Antibody variants against a Pirellulaceae protein

The target was a carboxypeptidase regulatory-like domain-containing protein from Pirellulaceae. The site combined strands bearing several hydrophobic side chains with loops carrying charged and polar ones.

Target sequence: MKSWTMGIIGVLALTALAGCNSNASVTGMVTAGGETVDGGSIVFRPLAEGVKPAIGKINADGGYSLVTAGNGGVQPGEYQVMYMPPDQKEDEAGRALGPPVKWRKFRAPSSPVSVDSGENDIPITLEKT

Starting antibody Fv: VH: EVQLVQSGAEVKKPGASVKVSCKASGYTFTDYWIHWVRQAPGQGLEWIGGIHPKDGSAFYRRKFQGRVTMTADTSTSTVYMELSSLRSEDTAVYYCARIYDLDVYFPYWGQGTLVTVSS VL: DVQVTQSPSSLSASVGDRVTITCRSSESVSILGISDELSWYLHKPGKAPQLLIYEASKRASGVPDRFSGSGSGTDFTLTISSLQPEDFATYYCQQDYQFPLTFGQGTKVEIK

The two are predicted to dock like this:
């Protein structure tokens, strides 16, 4: 019988430096009305002061992965999520080229979203405005 | 149309507290953040913080943490800002403002509430 | 914190003049080239601020065509193409790239 417990001698709580908080990654799928959203961008605006926003382009399959302007990590914390639909293409006279942008009248839920350290899978269900 | 109507002017002594109300109408109250911004005499605009009425989540500018509390009453569609331990430099017009969507700029403002702190 | 600084602090102009106000941020307020998180407000004593421009260049609803915004990254400009009597006010830029939200110190536009 072997009962080896590696005593983690309270060292566990010693990574209290705020810098460690930059070690989150965020991915997810974007849907609206049961359909996959295949265009636009997701922006995570942090509620904490001094933290840079993160953004992810939405792939054709509806997936997104956040990056920041800083150094690539997402800081754990509370975020406000925004959806930015693709721009409507226009001719020289300002008239729309092609069909209307499908998701233009949709927005992310307004309640804050929590990002934990490590890997986060955060699905975004857009709401019609 | 969106309207934000604030409570009336207040005169306070240093060390007291003030609670300013902001009653919203013309939209779904729980869908949008409301922020507070003040302007002291002869000064520019200063952001204080914001609240999401749906769940009462609030975020304060660091200089006000510990002195400011924001609350929401969904039954009356009213947001409150309470500022405690008042000082003379807290004399200002206090505005509530609603964001457009999820961007943090303000197409809709209350009329302002003058708070005067004097001995 | 992102600081925004306006220039000039005040100016005198006549009705019909072209007025230009600049706003410079201490760091880029661009979300990866997709959106510039800068807005402009008009403020008169005794009144609430009025949103003029959002996302650097987009005119808010009901704002006259004489108001336009331009710039990107760190350098932004509000232009009033032909100043009207109701335009004498103090103008503020604001960034919403990063909390805390910060406003410029203001530019007072006075009648000459």
């Amino acid at each position: 019988m072997k009962s080896w417990t590696m005593g983690i001698i309270g060292v566990l709580a010693l990574t209290a430096l705020a810098g460690c908080n930059s070690n989150a990654s965020v991915t997810g799928m974007v849907t609206a009305g049961g359909e996959t959203v295949d265009g636009g961008s997701i922006v995570f605006r942090p509620l904490a002061e001094g933290v840079k926003p993160a953004i992810g382009k939405i792939n054709a399959d509806g997936g997104y992965s956040l990056v920041t302007a800083g150094n690539g990590g997402v800081q754990p914390g509370e975020y406000q999520v925004m959806y930015m639909p693709p721009d409507q293409k226009e001719d020289e006279a300002g008239r729309a080229l092609g069909p209307p942008v499908k998701w233009r009248k949709f927005r992310a839920p307004s309640s804050p979203v929590s990002v934990d350290s490590g890997e986060n899978d955060i699905p975004i269900t857009l709401e019609k405005t | 149309e969106v309207q934000l109507v604030q409570s009336g002017a207040e005169v306070k002594k240093p060390g007291a507290s003030v609670k300013v109300s902001c009653k919203a109408s013309g939209y779904t109250f729980t869908d949008y953040w409301i922020h507070w911004v003040r302007q002291a005499p002869g000064q520019g605009l200063e952001w204080i913080g914001g609240i999401h009425p749906k769940d009462g989540s609030a975020f304060y500018r660091r200089k006000f943490q510990g002195r400011v509390t924001m609350t929401a009453d969904t039954s009356t569609s009213t947001v409150y800002m309470e500022l405690s331990s008042l000082r003379s430099e807290d004399t200002a017009v206090y505005y509530c403002a609603r964001i457009y969507d999820l961007d943090v700029y303000f197409p809709y403002w209350g009329q302002g509430t003058l708070v005067t702190v004097s001995s | 914190d992102v600081q925004v600084t306006q220039s000039p602090s005040s100016l005198s102009a006549s009705v019909g003049d072209r007025v230009t106000i600049t706003c410079r941020s201490s760091e880029s307020v661009s979300i990866l080239g997709i959106s510039d998180e800068l807005s402009w407000y008009l403020h008169k004593p005794g009144k609430a601020p009025q949103l003029l421009i959002y996302e650097a260049s987009k005119r808010a609803s009901g704002v006259p065509d004489r108001f336009s915004g331009s710039g990107s990254g760190t350098d932004f400009t509000l232009t009033i193409s032909s100043l009207q009597p109701e335009d004498f006010a103090t103008y503020y830029c604001q960034q919403d790239y990063q909390f805390p939200l910060t406003f410029g110190q203001g530019t007072k536009v006075e009648i000459k």

The structures and binding effects are a prediction model's presumably sensible estimates, and none was measured. Numbering is sequential along each chain; H: and L: mark the antibody's heavy and light chains, and unprefixed residues are the target's.

At the outset, the heavy chain met L47, M82 and the loop from R107 to P112. CDR-L1 covered V43, I55 and M84, while CDR-L3 followed the stretch from R45 to P53.

The swap H:F59R in CDR-H2 left computed binding about the same. Arginine lay against L47 as phenylalanine had, also reaching A48 and hydrogen bonding to the L47 backbone. H:W33 gained a bond to Q80 but let go of S110 and P112, and H:D31 lost its bond to S110, so gains and losses perhaps cancelled. The start remained the working design.

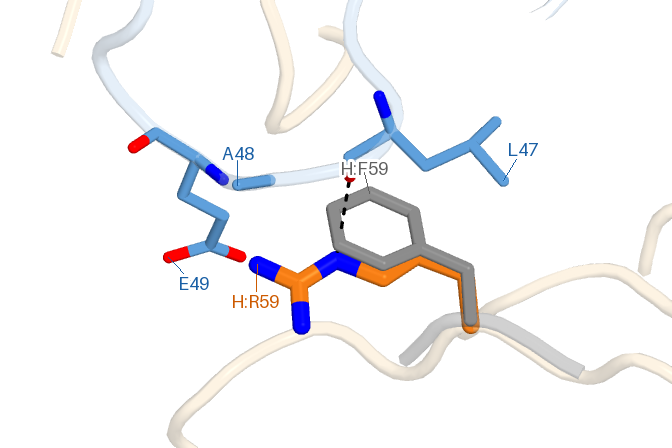
H:F59R beside L47, A48 and E49, with the old side chain gray, the new one orange and target residues blue. Here and below, any dashes link polar atoms that lie close in one sampled model; the description keeps to bonds found in a majority of the models.

With H:L102T in CDR-H3, the modelled interaction got stronger. Threonine kept the backbone hydrogen bond to Q80 and the packing against M82 and S110, giving up A108. H:H52 picked up S111, while H:D103 lost its salt bridge to R45. A smaller, polar residue may have suited this partly polar spot. The swap was kept.

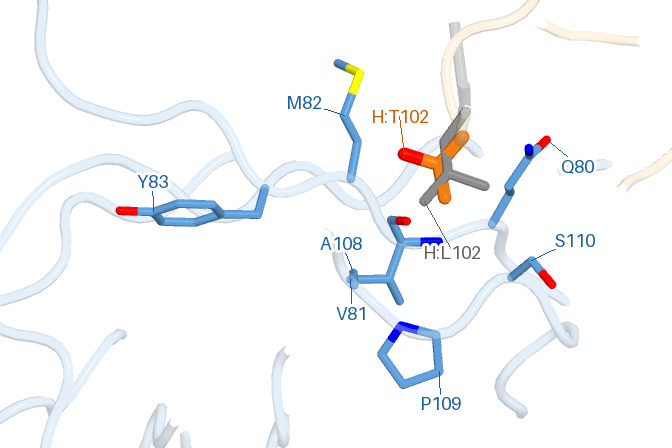
H:L102T among Q80, M82, A108 and S110.

Pairing L:Y97R with L:F99R in CDR-L3 sent computed binding sharply down. The tyrosine had rested on P53, and the phenylalanine on R45, P46, L47 and E49. The variant could not be placed reliably and was dropped; plausibly it sacrificed aromatic packing while bringing positive charge near R45 and K52.

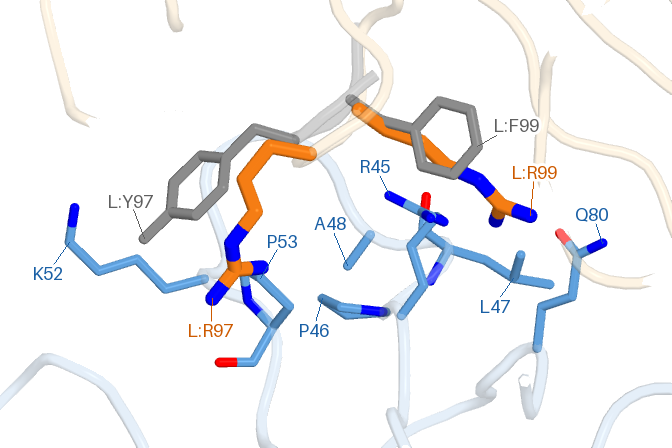
L:Y97R and L:F99R overlaid on the earlier pose, near R45, L47 and P53.

Together, H:D31Y, H:T102I and L:Y97P were predicted to weaken binding greatly, and none was kept. They removed the acid paired with R107, the threonine beside M82 and the ring on P53. Proline may also have distorted CDR-L3, but there was no dependable structure, and the effects could not be separated.

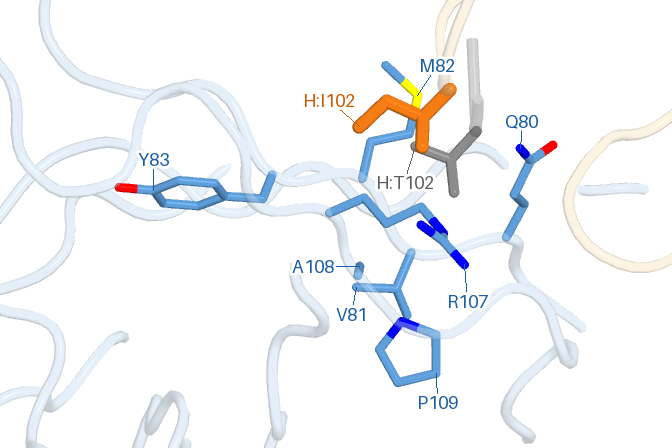
H:T102I with Q80, M82 and A108.

L:L32I in CDR-L1 made little difference to the modelled interaction and was not adopted. Leucine had touched I55 and A69, whereas isoleucine found no lasting partner. Nearby, L:I34 gained S41 and L:S35 lost M84. The leucine's packing thus seemed dispensable.

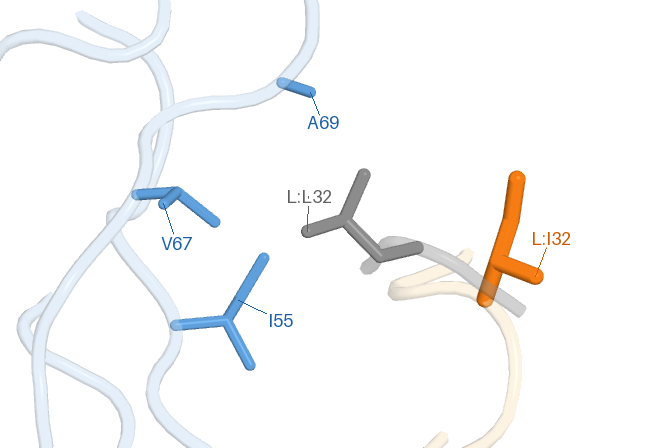
L:L32I near I55, V67 and A69.

Computed binding fell steeply with H:V104A and L:Y97R. The valine had leaned on R45 and the tyrosine on P53, and their replacements yielded no trustworthy pose. This discarded variant shared the loss of L:Y97 with both earlier steep drops, casting suspicion on that position.

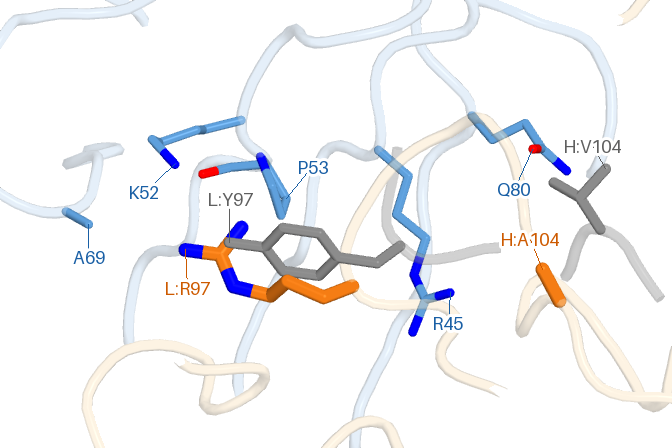
H:V104A and L:Y97R with R45, K52 and P53.

H:D31N and H:H52L, in CDR-H1 and CDR-H2, were predicted to strengthen binding, and both entered the working design. Asparagine exchanged the R107 salt bridge for a backbone hydrogen bond and kept the bond to S110. Leucine gave up histidine's hydrogen bond to S110 but still covered S110 and S111. H:S57 reached P112, H:W33 shifted from L47 to Q80, and H:T102 lost its hold on Q80 and S110. Fit against this target loop may have mattered more than charge pairing, though neither swap was tested alone.

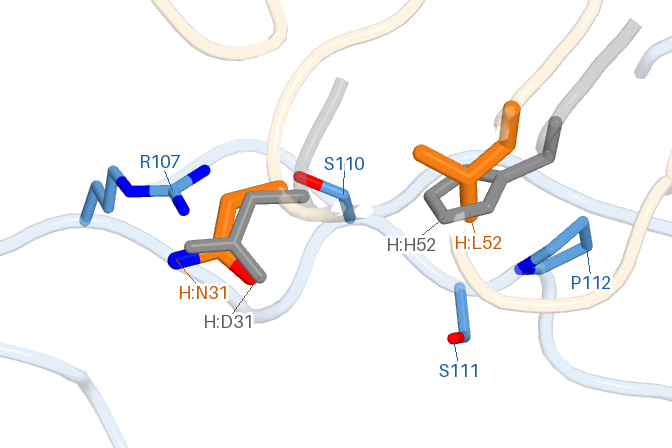
H:D31N and H:H52L along R107, S110, S111 and P112.

The modelled interaction became far weaker with L:L32W and L:F99D, which were set aside. No reliable pose emerged. Tryptophan may have been too bulky where leucine had met I55, T68 and A69, while aspartate replaced a ring lying against L47 with a charge likely to repel E49.

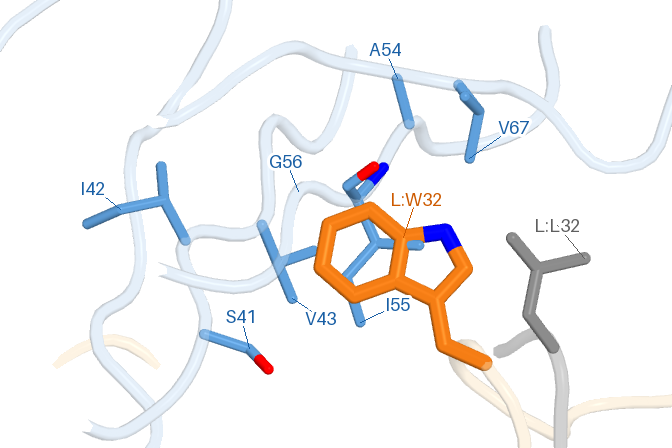
L:L32W overlaid on the earlier pose, near S41, V43 and I55.

Combining H:I99V with L:I31L raised computed binding, and both were carried forward. Neither residue at H:99 touched the target consistently. L:L31 kept V43 and P53 but lost I55, and L:I34 gained K57. Meanwhile H:W33 left Q80, and H:T102 lost contact with R45 and M82. These contacts did not readily explain the gain.

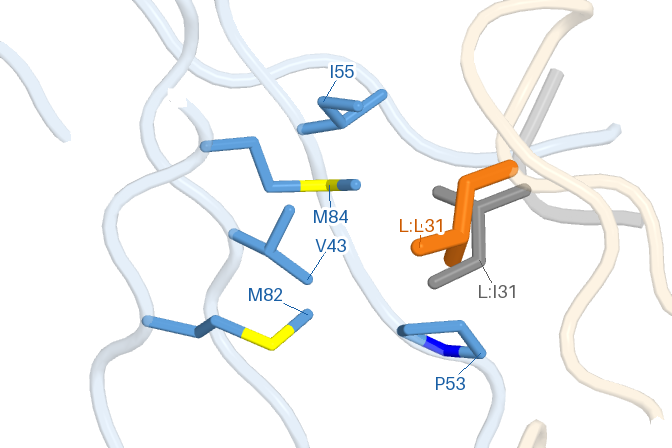
L:I31L beside V43, P53 and I55.

On its own, L:P100D in CDR-L3 was predicted to weaken binding severely. Proline had sat against E49, and the variant could not be positioned with confidence. Aspartate probably set like charges together and may have loosened a loop that proline had stiffened. The proline stayed.

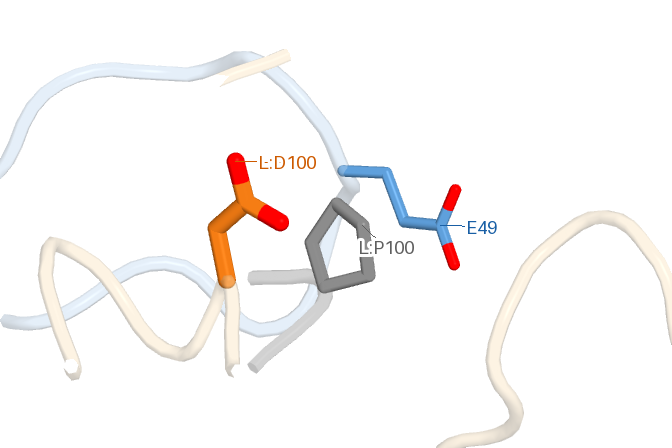
L:P100D overlaid on the earlier pose, next to E49.

The CDR-H3 swaps H:D101Y, H:D103W and H:V104D left the modelled interaction essentially unchanged. Tyrosine lost the R107 salt bridge but lay against R107 and T129, tryptophan extended from M82 to M84, and the new aspartate turned packing on R45 into a salt bridge. The added bulk brought no evident net benefit, and the working design stood.

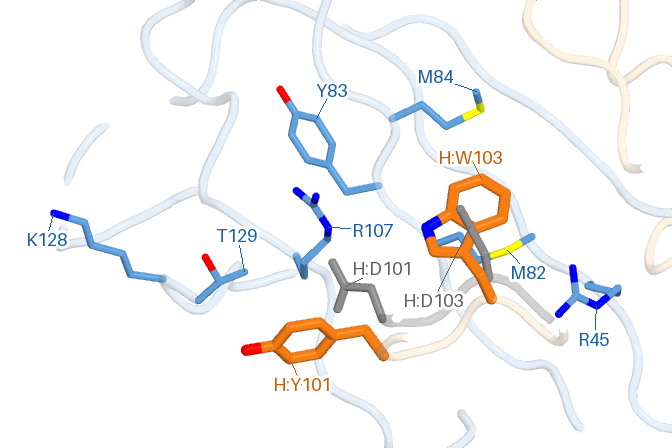
H:D101Y and H:D103W with M82, M84, R107 and T129.

With H:D55Y and L:Q98Y, computed binding went far down. H:55 only grazed S111 before and after. L:Q98, however, had hydrogen bonded to the backbone of G50 and V51; tyrosine lost those bonds while spreading onto K52 and P53, and the salt bridge from L:E27 to K52 disappeared. H:L52 also lost S111 and L:I34 lost K57, though H:T102 regained M82. The missing polar contacts were the likeliest cause, and neither swap was retained.

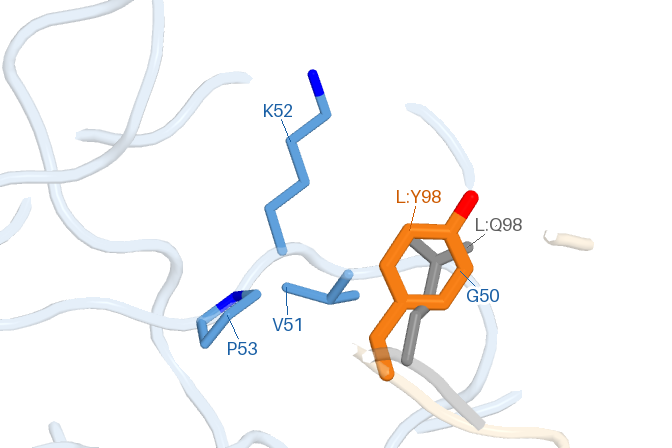
L:Q98Y near G50, V51, K52 and P53, with the old binder overlaid on the new pose.

H:D101A, H:V104A and L:L32G made the modelled interaction stronger and joined the working design. The R107 salt bridge went, and the shortened residues merely brushed R107, R45 and I55, respectively. H:D103 left M82 and L:I34 left I55 and K57, but H:T102 recovered a backbone hydrogen bond to R45 and L:L31 reached I55. Trimming may have let these neighbours settle better. The presence of H:V104A here also pointed to L:Y97R as the trouble in their earlier pairing.

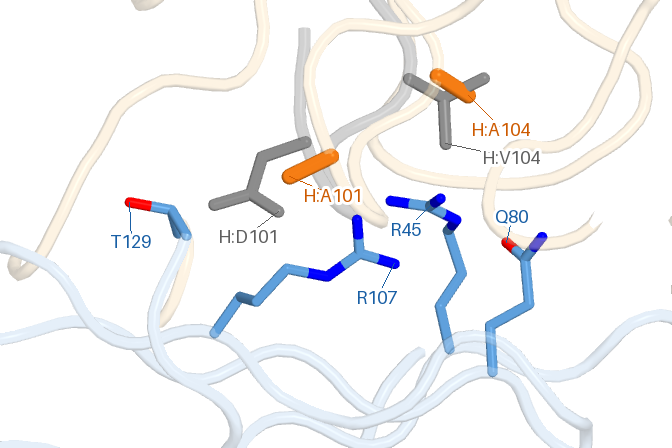
H:D101A and H:V104A with R45, Q80 and R107.

Computed binding held about level with H:T102I, L:E55R and L:F99L, so they were not taken up. Isoleucine traded hydrogen bonds to R45 and V81 for packing on Q80 and M82, and the CDR-L2 arginine settled against M84, which glutamate had hardly reached. Leucine lost R45 and Q80 but preserved L47, E49 and the backbone bond to G50. New packing by H:W33 and H:D103 may have offset the losses, which included the bond from L:Q98 to V51.

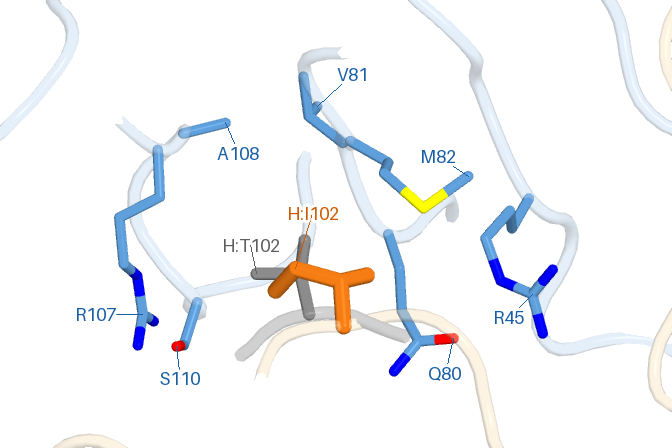
H:T102I among R45, Q80, M82 and S110.

H:F59E with L:G32A was predicted to weaken binding markedly, and the pair was rejected. Phenylalanine had covered L47, while glycine had scarcely met I55. No dependable pose resulted, but since L:32 had accepted larger residues and H:59 an arginine, the new negative charge in the neighbourhood of E49 was the likelier culprit.

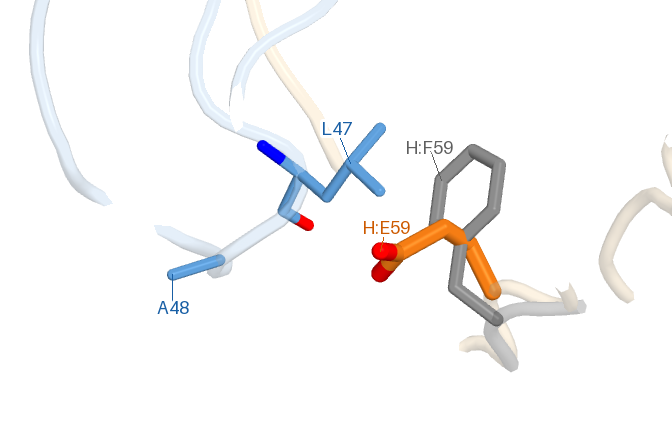
H:F59E overlaid on the earlier pose, beside L47 and A48.

The best design overall carried H:D31N, H:H52L, H:I99V, H:D101A, H:L102T, H:V104A, L:I31L and L:L32G. Its interface was confidently modelled, and its predicted binding was far stronger than the start's.

Its sequence: VH: EVQLVQSGAEVKKPGASVKVSCKASGYTFTNYWIHWVRQAPGQGLEWIGGILPKDGSAFYRRKFQGRVTMTADTSTSTVYMELSSLRSEDTAVYYCARVYATDAYFPYWGQGTLVTVSS VL: DVQVTQSPSSLSASVGDRVTITCRSSESVSLGGISDELSWYLHKPGKAPQLLIYEASKRASGVPDRFSGSGSGTDFTLTISSLQPEDFATYYCQQDYQFPLTFGQGTKVEIK

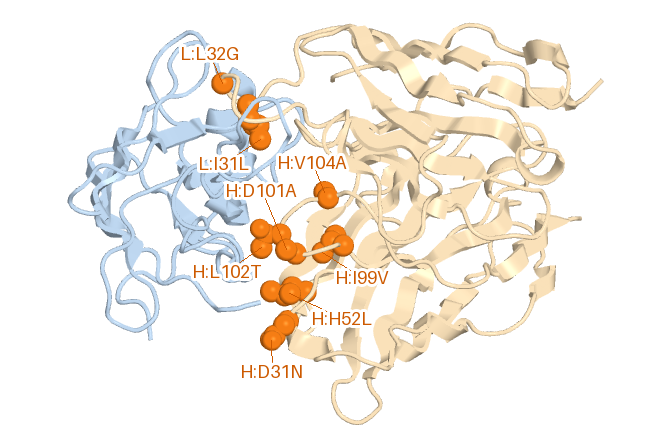
The whole final complex, with the target pale blue, the antibody pale orange and side chains that differ from the start as orange spheres.

For this target, the predictions favored an intact CDR-L3 along R45 to P53: an acid at L:96 for R45, an aromatic ring at L:97 on P53, glutamine at L:98 for the G50 and V51 backbone, a hydrophobic residue at L:99 over L47, and proline at L:100. They also favored threonine at H:102 and, as parts of combined swaps, asparagine at H:31 and leucine at H:52 against the S110 loop, leucine at L:31 over V43 and P53, and small residues at H:101, H:104 and L:32. Salt bridges to R107 appeared expendable. The changes to avoid were new acids near L47 and E49, loss of the L:97 ring, and bulk in place of the L:98 hydrogen bonds, although among these only L:P100D was tested alone.